The binder covers a stretch of β-sheet on a DUF3558 domain-containing protein from Chryseolinea, along with neighbouring loops and helices. This surface mixes charged, aromatic and aliphatic side chains. Every structure and binding outcome here is computed rather than measured.

Target sequence: MTKYMFILMMLSLFGFEERNAVRKNFFECVSQADAERILGLPAKETDHSSEENNGVSRFECTFTATENAGPDKISHLYYIYEQYKSPDLAHQAYQGILSSNTGMTGQKQVDTIGDESWLHTDNENFELLIFRKNNHMVRVKINKLTDKTSLPELMNVMSRMAATL

The starting design, an 80-residue minibinder with three helices: SLIRVVESDIEETKAKLREAKKPADKKLLRIYISLLKKYHRILKSIDENGDFGGLTEEEVKRFLKRLQRVMAKVAFTPGL

Modelled complex:
């Protein structure tokens, strides 16, 4: 029964939200399949939110791996989409994020995704990709990298999203 | 085990707190540690007693939602 309670709690934590609703816009999250390709592990959506503040629409979602890739480690994929009133405002927000990371090692301008894009990784614990396309900005962060985490899949999923936006 | 994952996350977050410089980052990390410790207590109660340590199922769901929201905020905070 204690093990059964853990299973129920894990399902509550990981399987909370149904992502196949027909009314969802493609940019509100990544698909579970795409999240699993990036993480290299089975995963479930464990959080989502939406809000509008000062003319900025924001959607967030989180996927959590349902298998450990090593002792004491669970990987997460965090996603943020924001829609700004104009490309100039989105660019300003993008630059604000870059300036907040000034001086940190492992930053690389990518330029192949959207209008501008940037990758930040320590190659050990996390990967963060940010792009802007027109008045849209998207951020994806993978926490707790494993030998199964795929940067190529992250780049591919984000390229497809940027091309469609 | 999930209990061990949470213990590891607590220690990792304490290390980040020791190195954080901005007051807002320190405050966020203290909140996160507090939530991780509560999660640890809930998981221990499930494991040892088969219950939520005095919480209802709905209280646990609300707590997990808040924990997930704080985890996301930490994940997107520069330098953390």
């Amino acid at each position: 029964m204690t093990k059964y309670m853990f299973i129920l709690m894990m399902l509550s934590l990981f399987g909370f939200e149904e992502r196949n609703a027909v009314r969802k816009n493609f940019f509100e999250c990544v698909s579970q399949a795409d999240a699993e390709r990036i993480l290299g592990l089975p995963a479930k959506e464990t959080d989502h939110s939406s809000e509008e503040n000062n003319g900025v629409s924001r959607f967030e979602c989180t996927f959590t791996a349902t298998e450990n890739a090593g002792p004491d480690k669970i990987s997460h994929l965090y996603y943020i989409y924001e829609q700004y009133k104009s490309p100039d405002l989105a660019h300003q927000a993008y630059q604000g994020i870059l300036s907040s990371n000034t001086g940190m090692t492992g930053q690389k301008q990518v330029d192949t995704i959207g209008d501008e894009s940037w990758l930040h990784t320590d190659n050990e614990n996390f990967e963060l990709l940010i792009f802007r396309k027109n008045n849209h900005m998207v951020r994806v962060k993978i926490n707790k990298l494993t030998d199964k985490t795929s940067l190529p899949e992250l780049m591919n999923v984000m390229s497809r999203m940027a091309a469609t936006l | 085990s999930l209990i061990r994952v949470v213990e590891s996350d607590i220690e990792e977050t304490k290390a980040k707190l020791r190195e954080a410089k901005k007051p807002a980052d320190k405050k966020l990390l203290r909140i996160y540690i507090s939530l991780l410790k509560k999660y640890h207590r809930i998981l221990k109660s499930i494991d040892e007693n088969g219950d939520f340590g005095g919480l209802t199922e709905e209280e646990v769901k609300r707590f997990l939602k808040r924990l997930q929201r704080v985890m996301a905020k930490v994940a997107f905070t520069p330098g953390l």

Each variant is made from the incumbent, the best design so far, and its mutations carry forward only if it takes that place.

## Positions 4, 8 and 46

Problem: Would R to N at position 4, S to W at 8 and I to F at 46 help or hurt binding?

Solution: Hurt badly, the prediction says. The binder's R4 and S8 only graze target D72, and its I46 brushes target F6. The variant has no reliable pose, so crowding by the larger rings is only a guess.

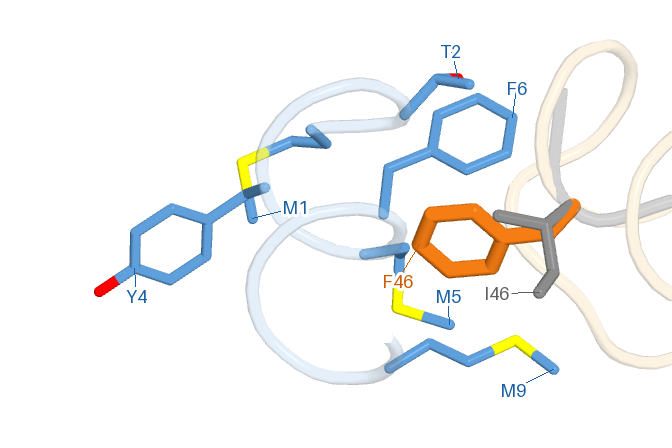
I to F at position 46, overlaid on the earlier pose near target F6 and M9, with the old side chain gray, the new orange and target residues blue. Only one of the repeated predictions is pictured each time, with dashes for its possible hydrogen bonds; only those that persist from model to model count as bonds in the text.

## Position 49

Problem: How does N to H at position 49 affect binding?

Solution: Predicted binding improves, making this the incumbent. Neither side chain at this helix 2 position touches the target consistently, so contacts don't explain the gain.

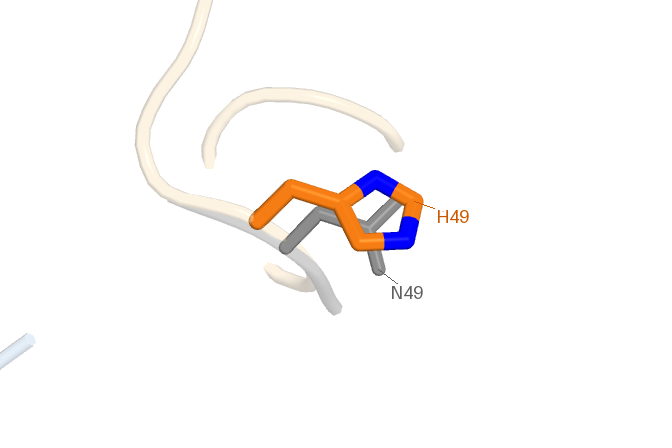
N to H at position 49, with no target residue close enough to draw.

## Position 71

Problem: True or false: would M to Q at position 71 boost affinity?

Solution: False; predicted affinity drops. In helix 3, methionine rests against target H76, while glutamine instead contacts and hydrogen-bonds to target Y78. That bond and a new salt bridge from binder K65 to target E18 apparently cannot replace the lost packing here.

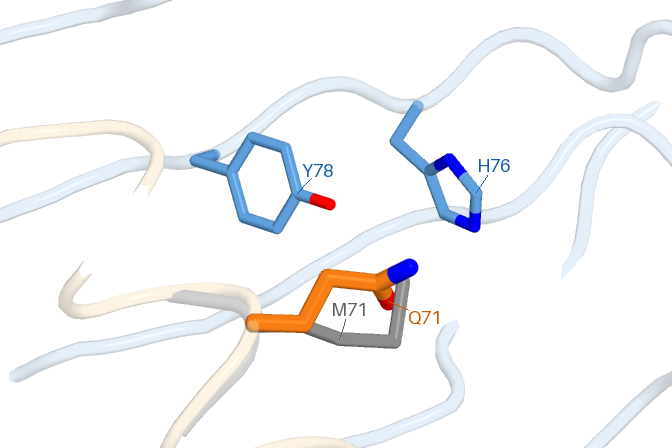
M to Q at position 71, beside target H76 and Y78.

## Positions 65, 76 and 79

Problem: Is K to R at position 65, with F to I at 76 and G to D at 79, a gain or a loss?

Solution: A large predicted loss, with no dependable pose. Binder K65 has no stable contact and G79 only skims target M104, but binder F76 nestles among target Y78, I80, L128, R139 and K141. Losing that ring is a plausible cause, though not isolated.

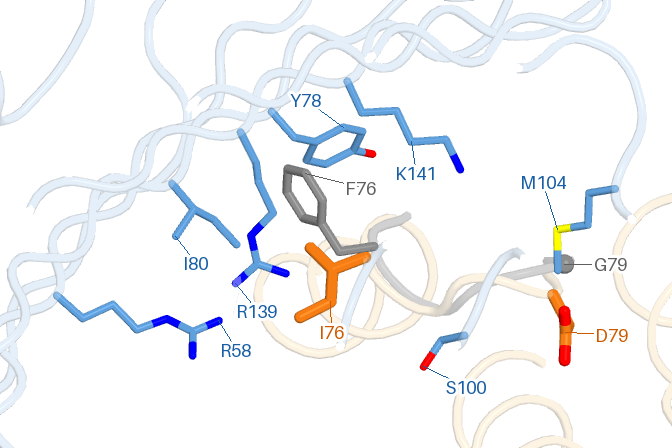
F to I at position 76 and G to D at 79, overlaid on the earlier pose near target Y78, I80 and M104.

## Position 68

Problem: Does Q to R at position 68 weaken the interaction?

Solution: Yes, the modelled interaction weakens sharply. Glutamine lies against target D47, so a positive charge looks attractive, yet the variant cannot be placed reliably. The contacts offer no explanation.

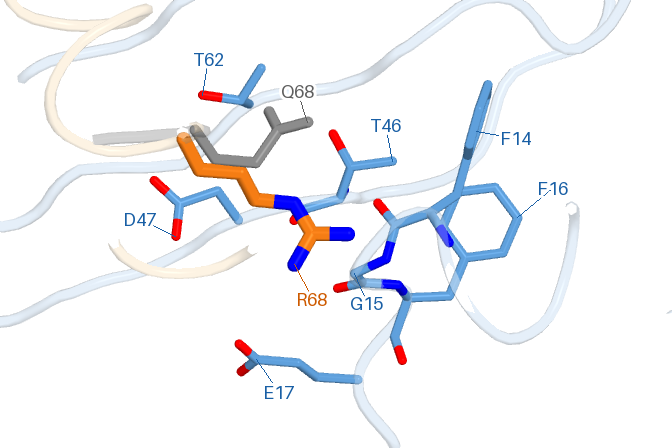
Q to R at position 68, overlaid on the earlier pose near target F14, T46 and D47.

## Positions 52, 69 and 76

Problem: If built, would F to I at position 52, R to F at 69 and F to Y at 76 beat the incumbent?

Solution: Probably not; the variant is expected to fall far short. In the incumbent, F52 leans on target M9 and L13, and R69 pairs with target D47 and E60. The mutations shrink the first side chain, remove the second's charge and add a hydroxyl to the enclosed ring at 76. Any could explain why no convincing pose emerges.

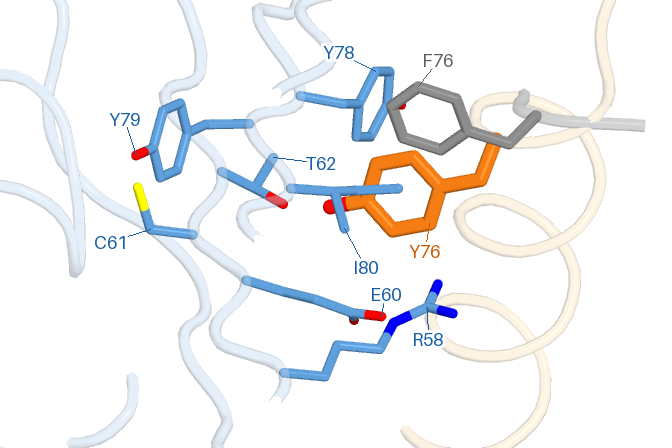
F to Y at position 76, near target Y78, Y79 and I80.

## Positions 68, 71 and 72

Problem: Would Q to R at position 68, M to Q at 71 and A to R at 72 help or hurt?

Solution: Help, by prediction, and all three carry forward. Where alanine simply touched target Y78, R72 also forms salt bridges with target D47 and E60 and hydrogen-bonds to T62. Binder R68 still meets target D47 and adds hydrogen bonds to the backbone of L13 and T46. Binder Q71 trades target H76 for Y78.

The mutations at 68 and 71 each lost alone, so context matters. R72 may anchor the helix on the acidic patch in a way that suits its neighbours, but it is never tested separately.

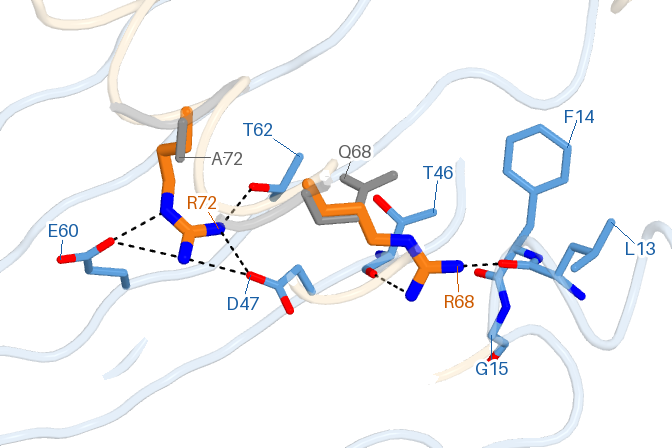
A to R at position 72 and Q to R at 68, with target T46, D47, E60 and T62.

## Positions 68, 69 and 76

Problem: How does binding respond to R to M at position 68, R to N at 69 and F to T at 76?

Solution: It is severely impaired in the prediction, with no trustworthy pose. Methionine cannot supply arginine's hydrogen bonds to the target backbone, and threonine is probably too small for phenylalanine's pocket. Binder R69 by now makes only glancing contacts, but blame cannot be apportioned.

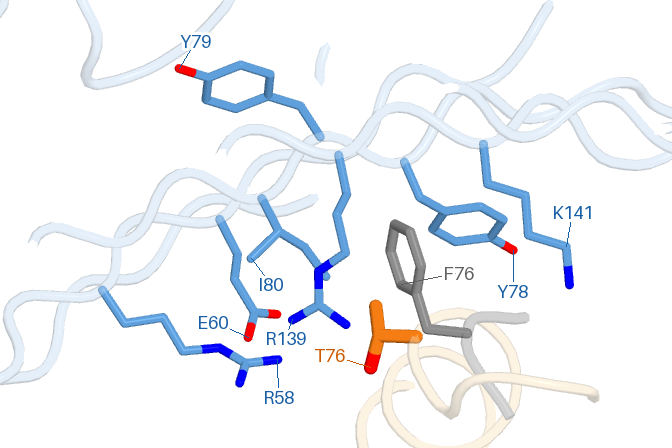
F to T at position 76, near target Y78, I80 and R139.

## Positions 5, 76 and 78

Problem: True or false: would V to R at position 5, F to L at 76 and P to F at 78 raise affinity?

Solution: False; computed affinity stays about level, and the incumbent remains. In a shifted pose, leucine keeps part of phenylalanine's packing, and all three new residues make hydrogen bonds involving backbone atoms. However, binder R5 brings positive charge close to target K144, which loses its salt bridge with binder D9. Gains and losses may cancel.

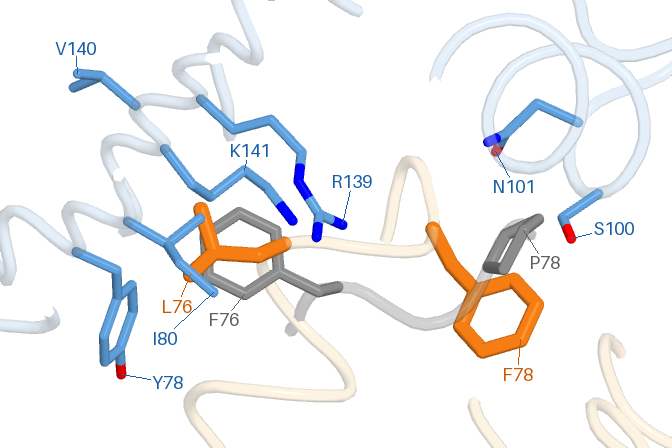
F to L at position 76 and P to F at 78, with target S100, R139 and K141.

## Position 9

Problem: Is D to Y at position 9 a gain or a loss?

Solution: Seemingly a loss, as modelled. Aspartate in helix 1 pairs with target K144, whereas tyrosine hydrogen-bonds to target T46 in a different pose. The charge pair probably helps position the binder.

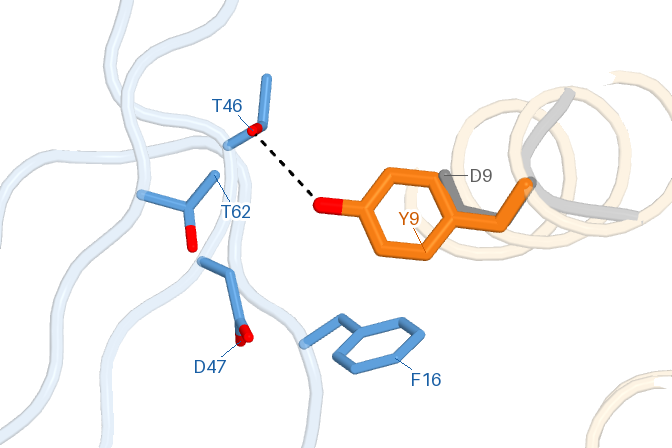
D to Y at position 9, with the old binder overlaid on the new pose near target T46 and D47.

## Position 76

Problem: Does F to E at position 76 weaken the interaction?

Solution: Yes, predicted binding is far weaker, and no credible pose remains. The ring fits among target Y78, I80, L128, R139 and K141. Despite those two basic residues, the site seems to need nonpolar bulk, and burying glutamate's charge is costly.

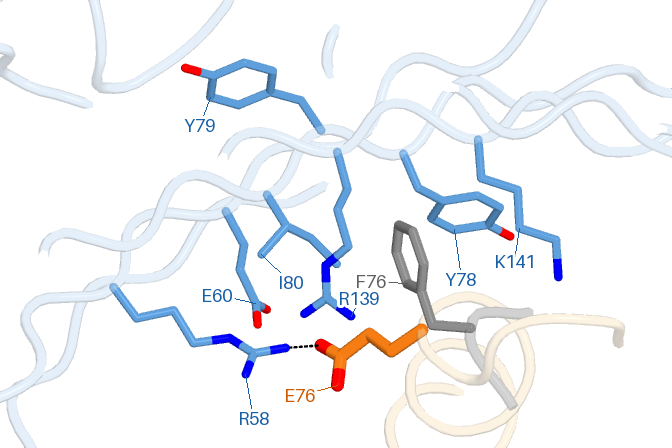
F to E at position 76, near target Y78, R139 and K141.

## Position 19

Problem: If built, would E to R at position 19 beat the incumbent?

Solution: Probably not; it is predicted to fall short. Neither residue holds a target contact from this spot in helix 1, and binder K61 even gains a salt bridge with target E17, leaving the loss unexplained.

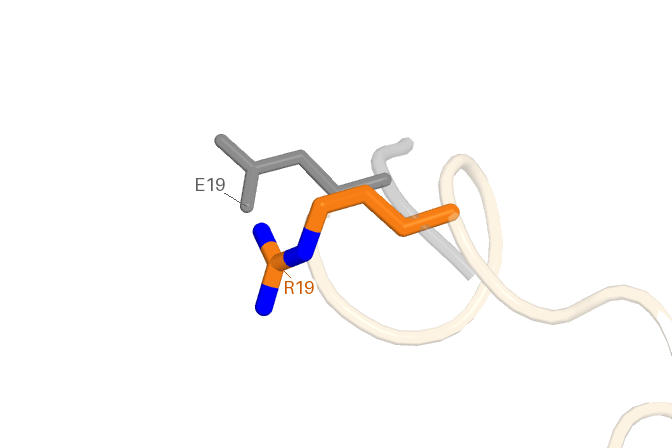
E to R at position 19, with no target residue near enough to show.

## Positions 6, 66 and 69

Problem: Would V to S at position 6, R to E at 66 and R to Q at 69 help or hurt?

Solution: Help, as computed, and this becomes the incumbent. Positions 6 and 66 have no lasting contacts before or after, and 69 stays peripheral. Elsewhere, binder S8 replaces R4 against target D72, and binder K65 gains a hydrogen bond to the backbone of target H48. The benefit may be indirect, and no single mutation can claim it.

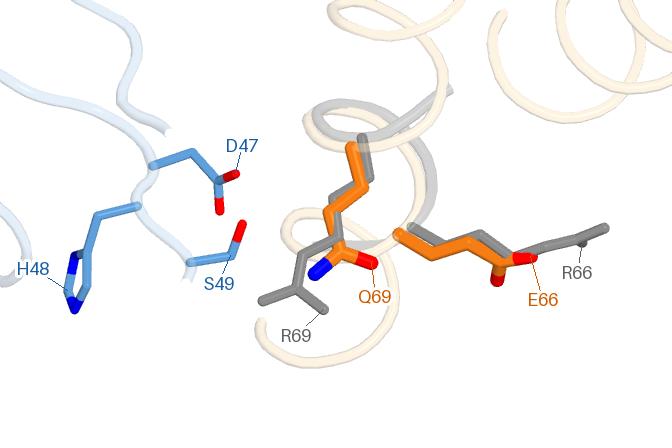
R to Q at position 69 and R to E at 66, near target D47, H48 and S49.

## Positions 2, 5 and 68

Problem: What happens to binding with L to E at position 2, V to F at 5 and R to P at 68?

Solution: Predicted binding is greatly impaired. Glutamate loses leucine's contact with target F14, while phenylalanine adds one with target N68. Proline gives up the hydrogen bond to target T46 and may distort helix 3. The pose shifts, and binder K65 loses its links to target D47 and H48.

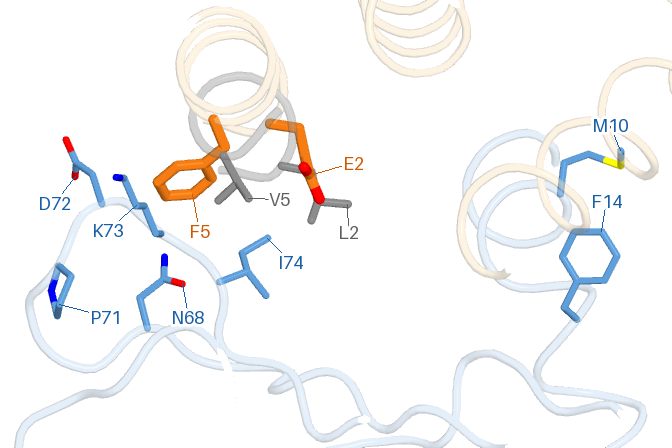
V to F at position 5 and L to E at 2, with target F14, N68, D72 and I74.

## Position 52

Problem: True or false: would F to Y at position 52 boost affinity?

Solution: False; expected affinity is about level, so phenylalanine stays. Tyrosine in this loop keeps the contact with target M9 but loses L13. Either ring seems adequate.

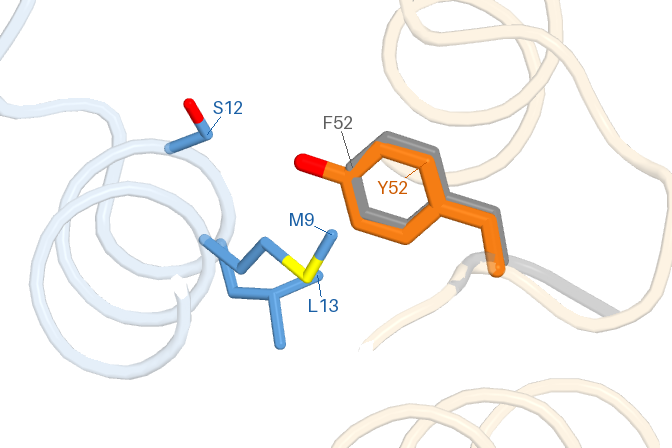
F to Y at position 52, beside target M9, S12 and L13.

## Position 57

Problem: Is E to H at position 57 a gain or a loss?

Solution: Seemingly neither; the prediction is a wash, and glutamate stays. Both residues hydrogen-bond to target S12, with histidine also resting against it, so the negative charge appears dispensable.

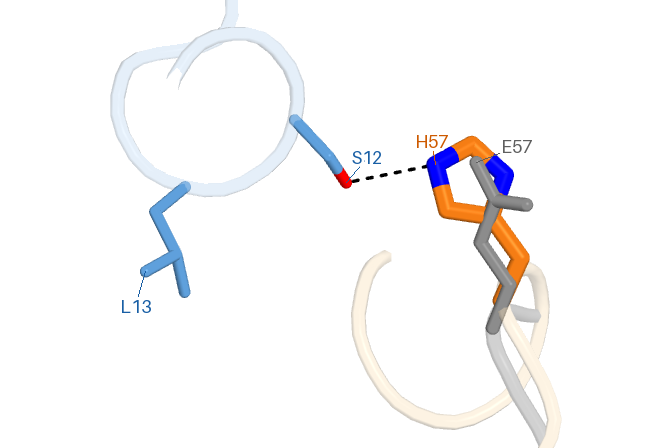
E to H at position 57, beside target S12 and L13.

## What the target wants

The best design overall: SLIRVSESDIEETKAKLREAKKPADKKLLRIYISLLKKYHRILKSIDEHGDFGGLTEEEVKRFLKELRQVQRKVAFTPGL

It carries S6, H49, E66, R68, Q69, Q71 and R72, and is predicted to bind far better than the start, with a confidently modelled interface.

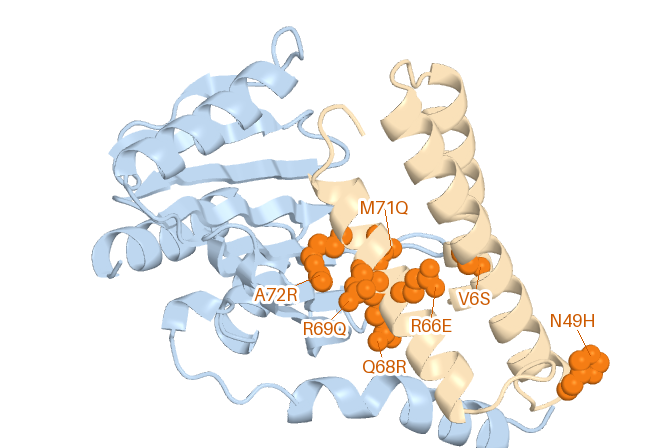
The final complex, with the target pale blue, the binder pale orange and side chains changed from the start as orange spheres.

The predictions favor an interface built around helix 3. Position 76 wants a sizeable nonpolar side chain: phenylalanine fits, and leucine is tolerated in one combination. Arginine at 72 complements target D47 and E60, as part of a set with R68 and Q71. In helix 1, an acid at 9 suits target K144. Against the target's N-terminal helix, either tested aromatic serves at 52, and either hydrogen-bonding residue at 57.

The predictions argue against a negative charge at 76, breaking the salt bridge at 9, or introducing R68 or Q71 alone. Threonine at 76 and proline at 68 also look risky, though both are tested only alongside other mutations.